# Reading a minibinder interface on replication factor A protein 3

A phenylalanine, the last in the chain, sits in a loop at one end of our site. The target is putative replication factor A protein 3 from fleas (Pulicidae), possibly a single domain.

Target sequence: MTVKKANGAYMRTCNGMVSLTGLVNNVDSSGRYLNIETTDKINVKVVLNEPLSEALHGWVEIVGQPMGKDTINCSQYVIIQAEKDAEEFDVKAYNYLVHLLNNAHDAFLFEP

Starting binder, 85 residues: SESLRVLREMFKEMGAPSPEERVAALVRIVIKTMERVYGVKLSPSQIRKLEEERSESPRAALEAAISLFEEAAEEFRRRRRRRAR

Predicted complex (target, then binder):
């Protein structure tokens, strides 16, 4: 199974599993929904398989299936950068990478 | 498309680079992101191999860098997948 790297905008056009990176805003009171702000500043609701028993902070990678607009059904999440690593996650570079990965074979590489 | 417009703006920011300069910049972004996000640092010999490949085939070198990035991402997630203790 191929998992595409996405940002919020690309998630809306993907038809399969995606990898979405964002900064955790909060976990709802039930622990079943995680709200993140993507690297392109889109708020995405993450539907968790299991309720979180702990607070979740920092930058996370969500692997899951997009479910309509700005919602993703989470299969797996991983913490990329905990809050203690106060160094900035390079949001701009990551967004360029997403665009590159989705257009790696486009002619722009070899045209004036 | 919107993605191509964004990438072209990035290249304008770089001073309208040649195709060769574009590929070199993209490879550096991939390598840097792999290190920062997944903690995977390529060895000097791996970097040298990518640079040699870029001289011969810029497309192949970019594809190789992307493949390494995707492997790093999968390995990172695989290690975390066992977090159920």
């Amino acid at each position: 199974m191929t998992v595409k790297k996405a940002n919020g905008a690309y998630m809306r056009t993907c038809n399969g599993m995606v990898s979405l990176t964002g900064l955790v805003n909060n976990v709802d009171s039930s622990g079943r929904y995680l709200n993140i702000e993507t690297t392109d500043k889109i708020n995405v609701k993450v539907v968790l398989n299991e309720p979180l028993s702990e607070a979740l902070h920092g930058w996370v990678e969500i692997v899951g299936q997009p479910m309509g607009k700005d919602t993703i059904n989470c299969s797996q999440y991983v913490i990329i950068q905990a809050e203690k690593d106060a160094e900035e996650f390079d949001v701009k570079a990551y967004n360029y990478l997403v665009h590159l990965l989705n257009n790696a074979h486009d002619a722009f590489l070899f045209e004036p | 498309s919107e993605s191509l417009r964004v990438l072209r703006e990035m290249f304008k920011e770089m001073g309208a680079p040649s195709p060769e300069e574009r590929v070199a910049a993209l490879v550096r972004i991939v390598i840097k992101t792999m290190e920062r996000v997944y903690g995977v640092k390529l060895s000097p010999s791996q970097i040298r191999k990518l640079e040699e490949e870029r001289s011969e085939s810029p497309r192949a070198a970019l594809e190789a860098a992307i493949s390494l990035f995707e492997e790093a991402a999968e390995e990172f997630r695989r290690r975390r997948r066992r977090r159920a203790r």

Every structure and outcome here is a model's prediction rather than an experimental result. Each mutant is compared with the working design, initially this starting binder, and is set aside unless stated otherwise. Target residues are always called the target's; all others belong to the binder.

## Glutamine in place of Glu13, asparagine of Tyr38, threonine of Phe69, tyrosine of Phe76

What follows from changing three helices together?

Prediction: The mutant is a poorer predicted binder. It cannot be placed reliably. Shorter side chains may forfeit Tyr38's hydrogen bonds to target Lys5 and Glu61, and Phe69's packing against target Lys5 and Leu97.

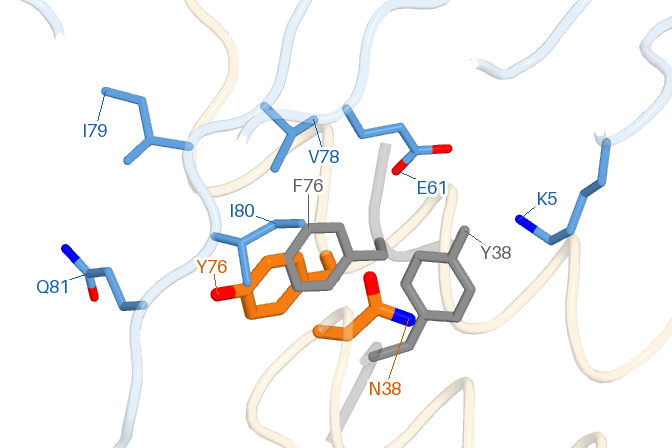
Tyr76 and Asn38 with target Lys5, Glu61 and Val78; old side chains are gray, new ones orange and target residues blue. Dashes in these pictures mark polar contacts in a single prediction; the text follows the consensus of the predictions, so the two can differ.

## Isoleucine in place of Glu13

Does this charge on helix 1 matter?

Prediction: Predicted binding is about the same. A salt bridge to target Lys92 and a hydrogen bond to target Tyr96 disappear, while Ile29 gains contact with that tyrosine. Those polar bonds may add little because water competes for them.

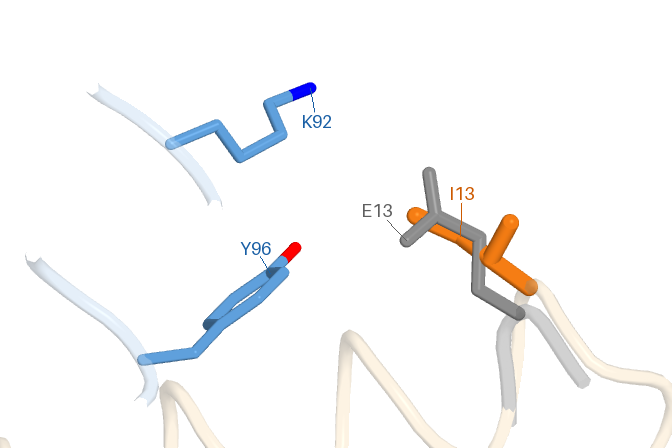
Ile13 with target Lys92 and Tyr96.

## Asparagine in place of Ser1, isoleucine of Arg8, leucine of Pro19, valine of Arg22

How does the binder's N-terminal region take these mutations?

Prediction: This mutant is predicted to bind worse. Its position is uncertain, but valine cannot reproduce Arg22's side-chain hydrogen bonds to the backbone of target Phe108 and Glu111, one plausible cost.

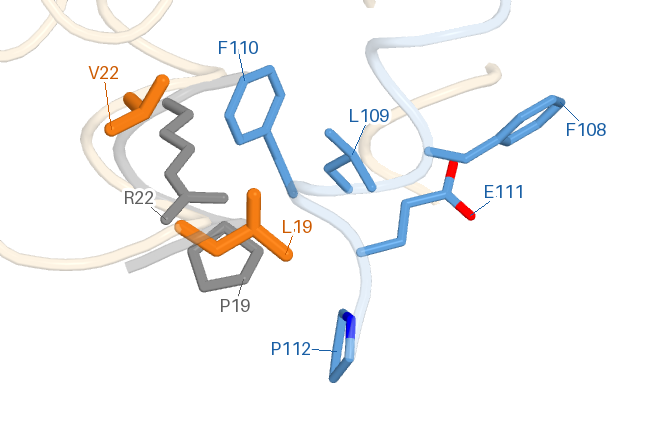
Leu19 and Val22 with target Phe108, Phe110 and Glu111.

## Glutamine in place of Val37

What does a longer, polar side chain do on helix 2?

Prediction: It gives a better predicted binder, which becomes the working design. Gln37 keeps valine's contacts with target Ile80 and Phe89, reaches target Tyr94 and hydrogen-bonds to target Thr21. A carbon stem with an amide tip seems suited to this mixed surface.

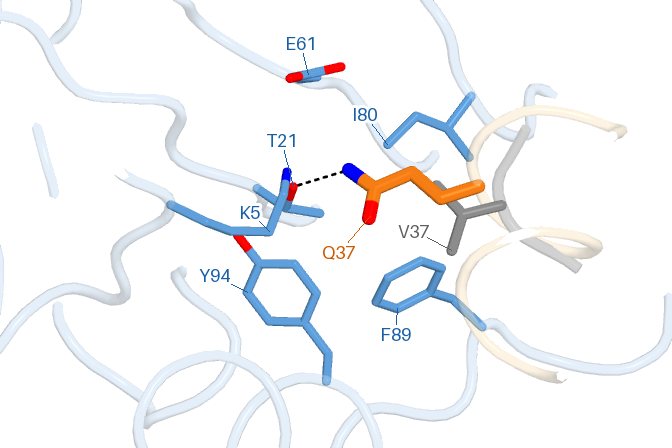
Gln37 with target Thr21, Ile80, Phe89 and Tyr94.

## Proline in place of Ser1, serine of Arg22, leucine of Arg36, valine of Ile66

What happens when the changes include two arginines on helix 2?

Prediction: The result is a poorer predicted binder. Arg22's hydrogen bonds vanish, as does Arg36's to the backbone of target Glu88. The smaller Val66 keeps target Leu101 but loses target Leu100. Any of these losses could contribute.

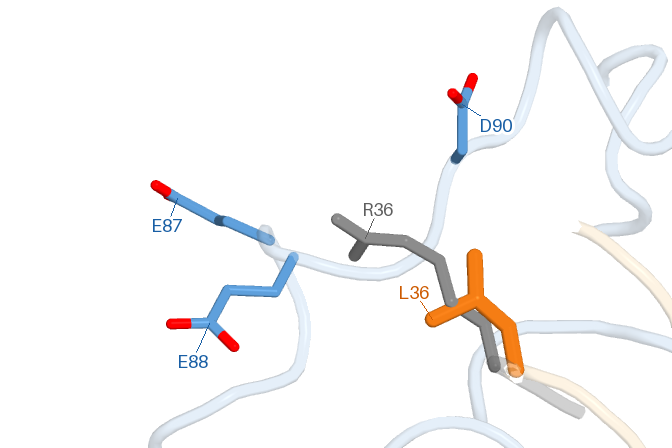
Leu36 with target Glu87, Glu88 and Asp90.

## Histidine in place of Arg8

How does a ring compare with a flexible chain on helix 1?

Prediction: With histidine, the design is predicted to bind worse. Arg8 lies against target Phe108, whereas His8 only grazes it, suggesting that arginine's reach is useful.

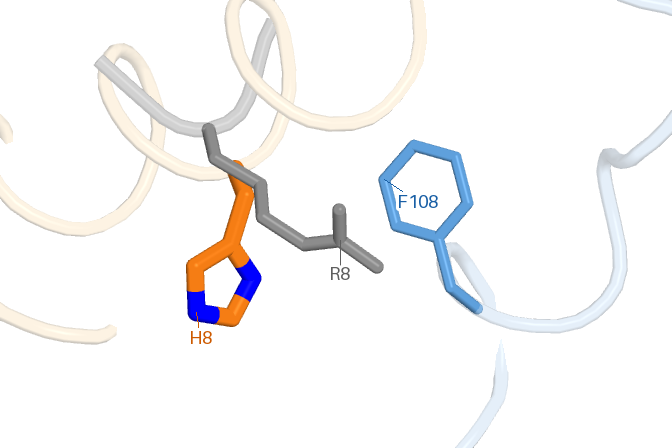
His8 with target Phe108.

## Isoleucine in place of Leu7, lysine of Arg82

Do two conservative mutations register?

Prediction: They make a poorer predicted binder. On helix 1, Leu7 meets target His99, Leu100 and Phe108; Ile7 retains only the histidine. Position 82 has no lasting contact either way, so isoleucine's branching near the backbone is the likelier cause.

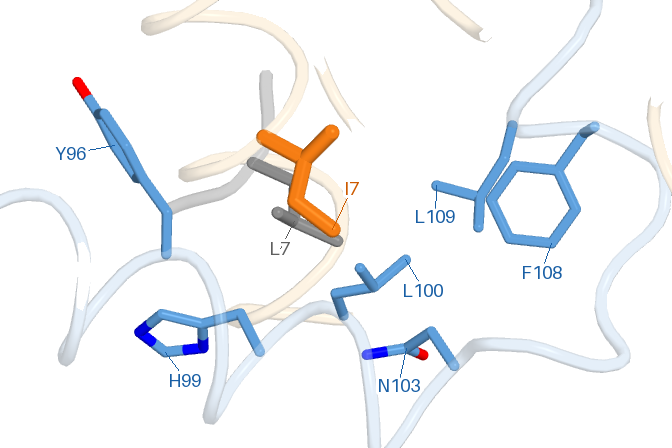
Ile7 with target His99, Leu100 and Phe108.

## Glutamate in place of Val30 and Tyr38, tyrosine of Arg80, aspartate of Arg81

What does extra negative charge do?

Prediction: The mutant is predicted to bind far worse. No dependable arrangement emerges. Acids would plausibly clash with this site, since Val30 faces the target's nonpolar Leu97 and Tyr38 its acidic Glu61.

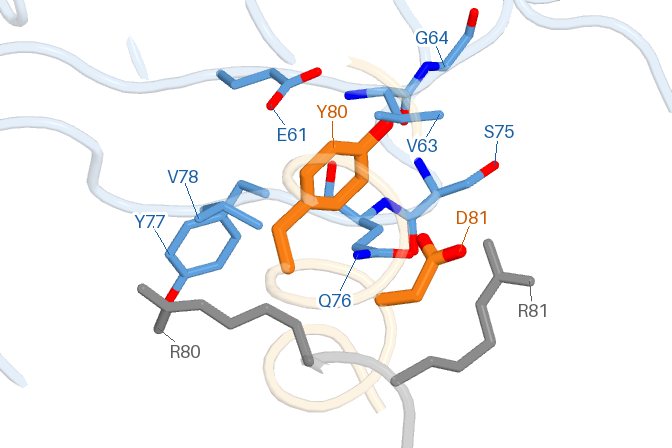
Tyr80 and Asp81, laid onto the earlier design's pose, with target Gln76 and Val78.

## Tryptophan in place of Phe11, leucine of Glu13, tyrosine of Gln37, aspartate of Phe69

What if the aromatic rings are redistributed?

Prediction: This is a far poorer predicted binder. Asp69 forms a salt bridge with target Lys5 but gives up phenylalanine's packing against target Leu97 and Leu101, probably a costly trade. Position 11 also loses target Phe108, and position 37 its bond to target Thr21, so no single cause is isolated.

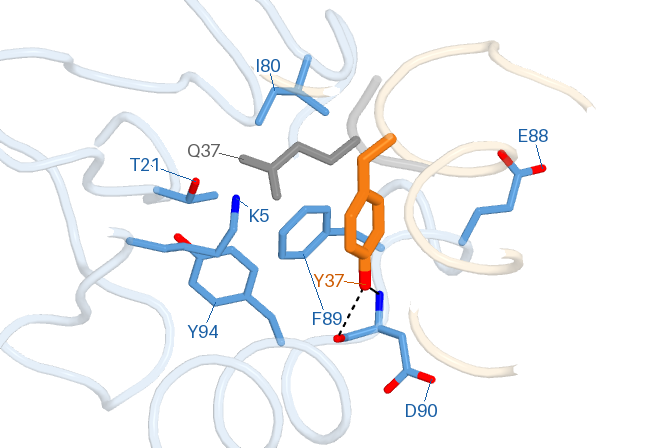
Tyr37 with target Thr21, Phe89 and Asp90.

## Leucine in place of Arg59

How does a nonpolar residue fare here on helix 4?

Prediction: The leucine mutant is predicted to bind worse. Arg59 rests against target Phe110, while Leu59 finds no stable partner, and Val23 loses that ring too. Length may matter more than hydrophobicity here.

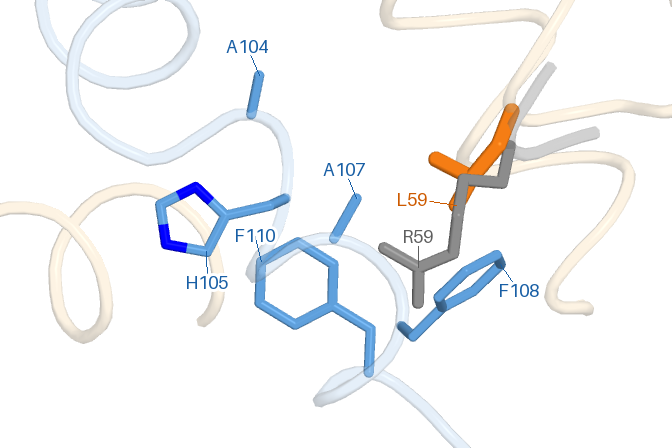
Leu59 with target Phe108 and Phe110.

## Lysine in place of Arg22, asparagine of Pro58 and Arg81, serine of Phe76

What comes of these polar replacements?

Prediction: They yield a far poorer predicted binder. Its placement is unresolved, leaving the reasons tentative. Lysine offers fewer hydrogen-bonding groups than Arg22, and polar residues may not reproduce Pro58's packing against target Phe110 or Phe76's against target Val78.

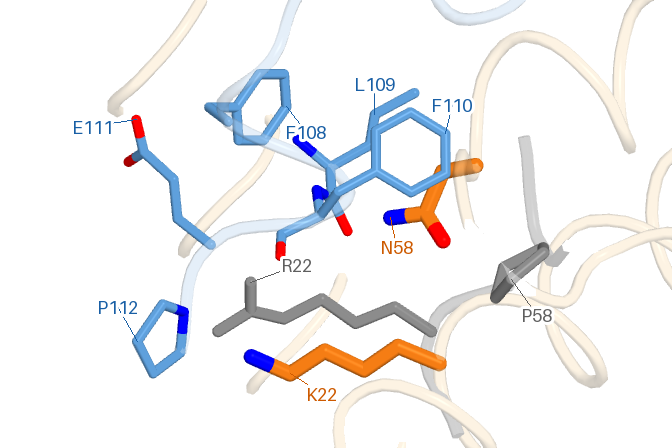
Lys22 and Asn58, laid onto the earlier design's pose, with target Phe108, Phe110 and Glu111.

## Isoleucine in place of Met10, tyrosine of Pro19

What do a branch on helix 1 and an aromatic ring on helix 2 bring?

Prediction: The pair is predicted to bind worse. Ile10 still meets target Tyr96. Tyr19 keeps target Phe110 but not target Glu111 or Pro112. Arg8 and Phe11 both lose target Phe108, suggesting that the new shapes disturb nearby packing.

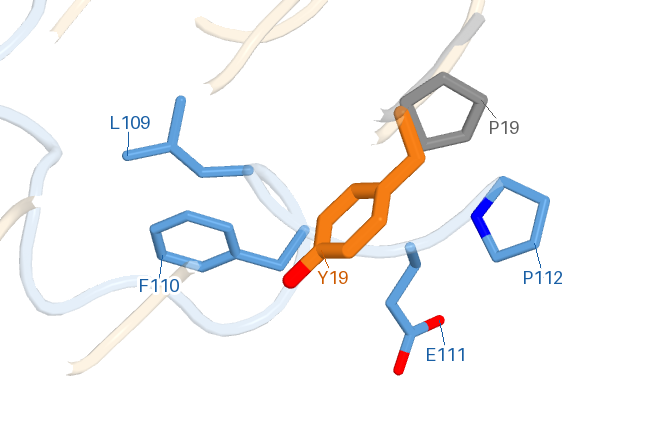
Tyr19 with target Phe110, Glu111 and Pro112.

## Glutamine in place of Glu13, tyrosine of Gln37, isoleucine of Arg77, serine of Arg81

What if three charges go and a ring arrives?

Prediction: Predicted binding is essentially unchanged. Salt bridges to target Lys92 and Glu61 disappear, but Ile77 contacts target Glu61 and Val63, and Ser81 hydrogen-bonds to target Gln76. Position 37 trades its bond to target Thr21 for one to the backbone of target Asp90. Gains and losses appear to cancel.

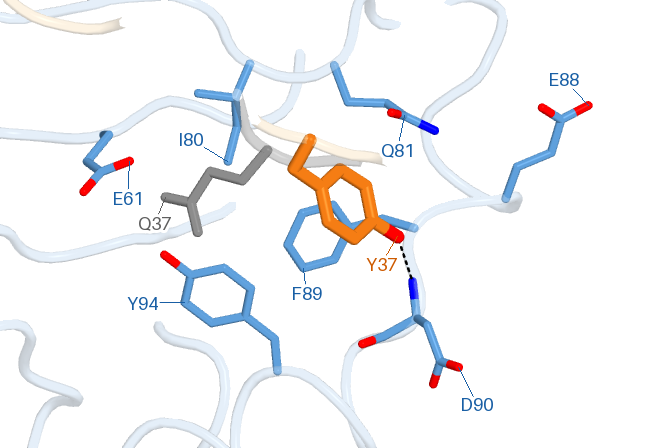
Tyr37 with target Phe89, Asp90 and Tyr94.

## Leucine in place of Pro19 and Ala84, glycine of Arg81, lysine of Arg82

What happens when most mutations fall in the C-terminal tail?

Prediction: The mutant is predicted to bind better, and all four mutations join the working design. Previously unengaged, positions 82 and 84 now form backbone-to-backbone hydrogen bonds with target Tyr77 and Ser75, respectively. Leu84 nestles against target Leu48, Glu50, Cys74 and Tyr77, while Leu19 retains target Phe110. Flexible Gly81 may let the tail align with the target's strand, though no mutation can be credited alone.

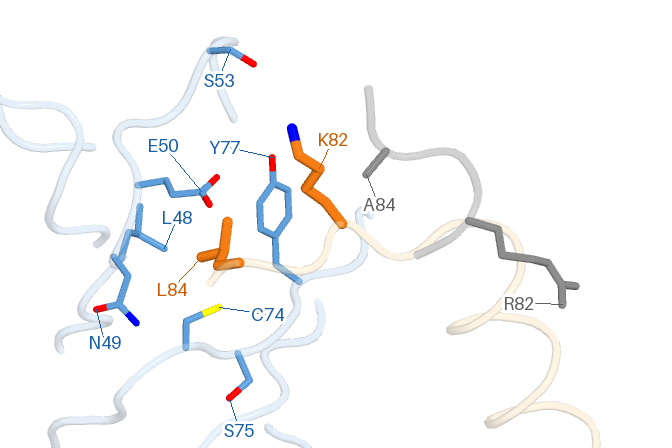
Leu84 and Lys82 with target Leu48, Ser75 and Tyr77, the old binder laid onto the new pose.

## Aspartate in place of Phe69, tyrosine of Phe76

How does a more polar helix 4 fare?

Prediction: It makes a poorer predicted binder. Tyr76 preserves contact with target Val78, but Asp69 again exchanges target Leu97 and Leu101 for a salt bridge to target Lys5. Covering those leucines seems worth more than pairing charges.

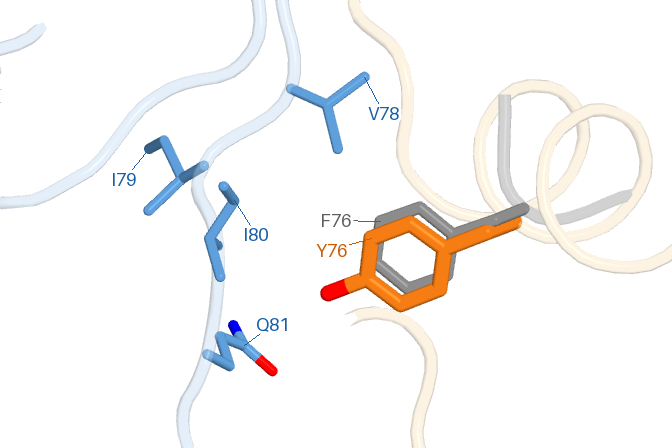
Tyr76 with target Val78 and Ile79.

## Leucine in place of Gly81

What does adding a side chain do to the tail?

Prediction: The design is predicted to bind worse. Leu81 presses against target Gln76, Tyr77 and Val78, which glycine only brushes. However, Tyr38 loses its hydrogen bond to target Glu61, and Arg77 its bond to target Gln76. The added bulk or stiffness may displace these residues.

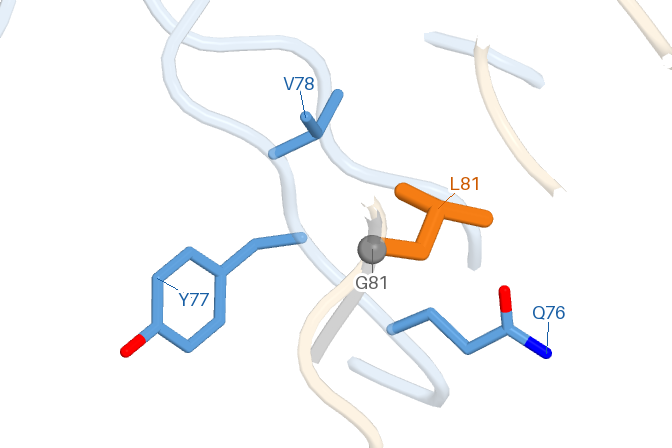
Leu81 with target Gln76, Tyr77 and Val78.

## Alanine in place of Leu62, tyrosine of Phe76

What if one helix 4 residue shrinks and another gains a hydroxyl?

Prediction: A poorer predicted binder results. Tyr76 adds a hydrogen bond to the backbone of target Ile79, but position 62 exchanges target Leu100 and Phe110 for target Phe108. Helix 1's contacts also shift, perhaps to fill the space leucine leaves.

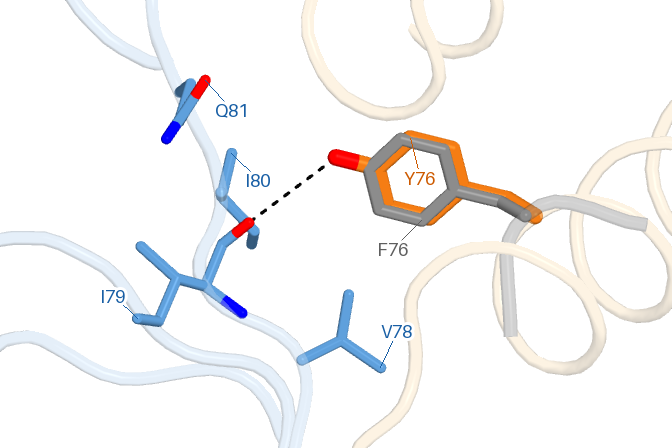
Tyr76 with target Val78, Ile79 and Ile80.

## Phenylalanine in place of Leu4, aspartate of Arg8, serine of Arg59, threonine of Leu84

What follows from altering both ends of the interface?

Prediction: This mutant is predicted to bind far worse. Positions 4, 8 and 59 lose target Asn103, Phe108 and Phe110, respectively. Thr84 keeps its backbone pairing but loses target Leu48 and Glu50. These packing losses probably accumulate.

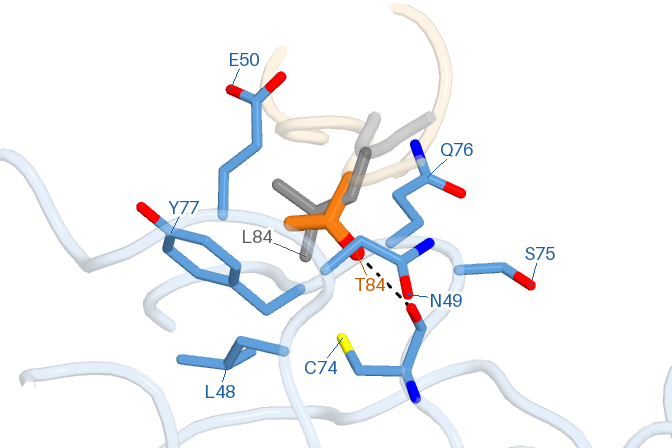
Thr84 with target Leu48, Cys74, Ser75 and Tyr77.

## Valine in place of Thr33, arginine of Glu35

What do a methyl-for-hydroxyl swap and a charge reversal do on helix 2?

Prediction: Together they make a better predicted binder, and both are kept. Val33 extends threonine's contact with target Leu97 to target Ala93 and Tyr94. Glu35 sits near the target's like-charged Glu83, whereas Arg35 forms a salt bridge with target Glu87. Both packing and charge matching may contribute.

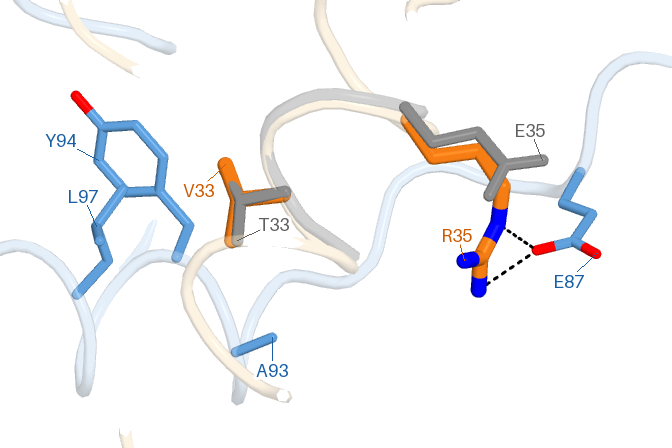
Val33 and Arg35 with target Glu87, Ala93, Tyr94 and Leu97.

## What this target wants

This last working design is the best overall and is predicted to bind far better than the start. It carries Leu19, Val33, Arg35, Gln37, Gly81, Lys82 and Leu84.

Final sequence: SESLRVLREMFKEMGAPSLEERVAALVRIVIKVMRRQYGVKLSPSQIRKLEEERSESPRAALEAAISLFEEAAEEFRRRRGKRLR

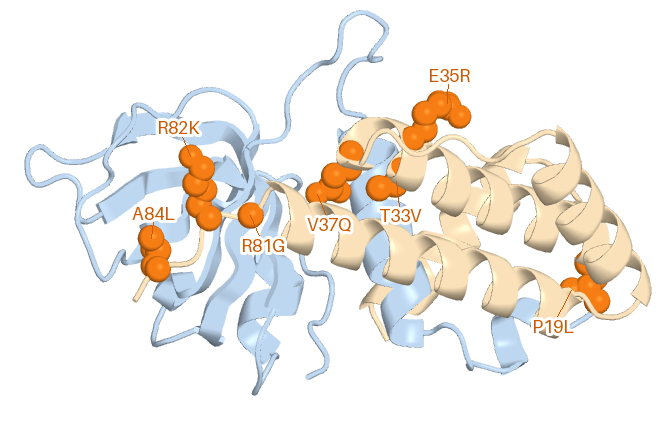
The final complex, target pale blue and binder pale orange, with side chains that differ from the start as orange spheres.

The predictions favor nonpolar Leu7, Val33, Leu62 and Phe69 against the target helix that includes Ala93 through Leu101. Long arginines at 8 and 59 reach target Phe108 and Phe110, while Arg22 bonds to that loop's backbone.

On helix 2, they favor Gln37 and Tyr38, which combine packing with hydrogen bonds, and arginines at 35 and 36 facing the target's acidic loop. In the tail, they favor glycine at 81, backbone pairing with the target's strand, and leucine at 84.

They disfavor shortening the arginines at 8, 22 and 59, putting acids against the target's leucines, and adding bulk that gains local contact at the expense of bonds elsewhere.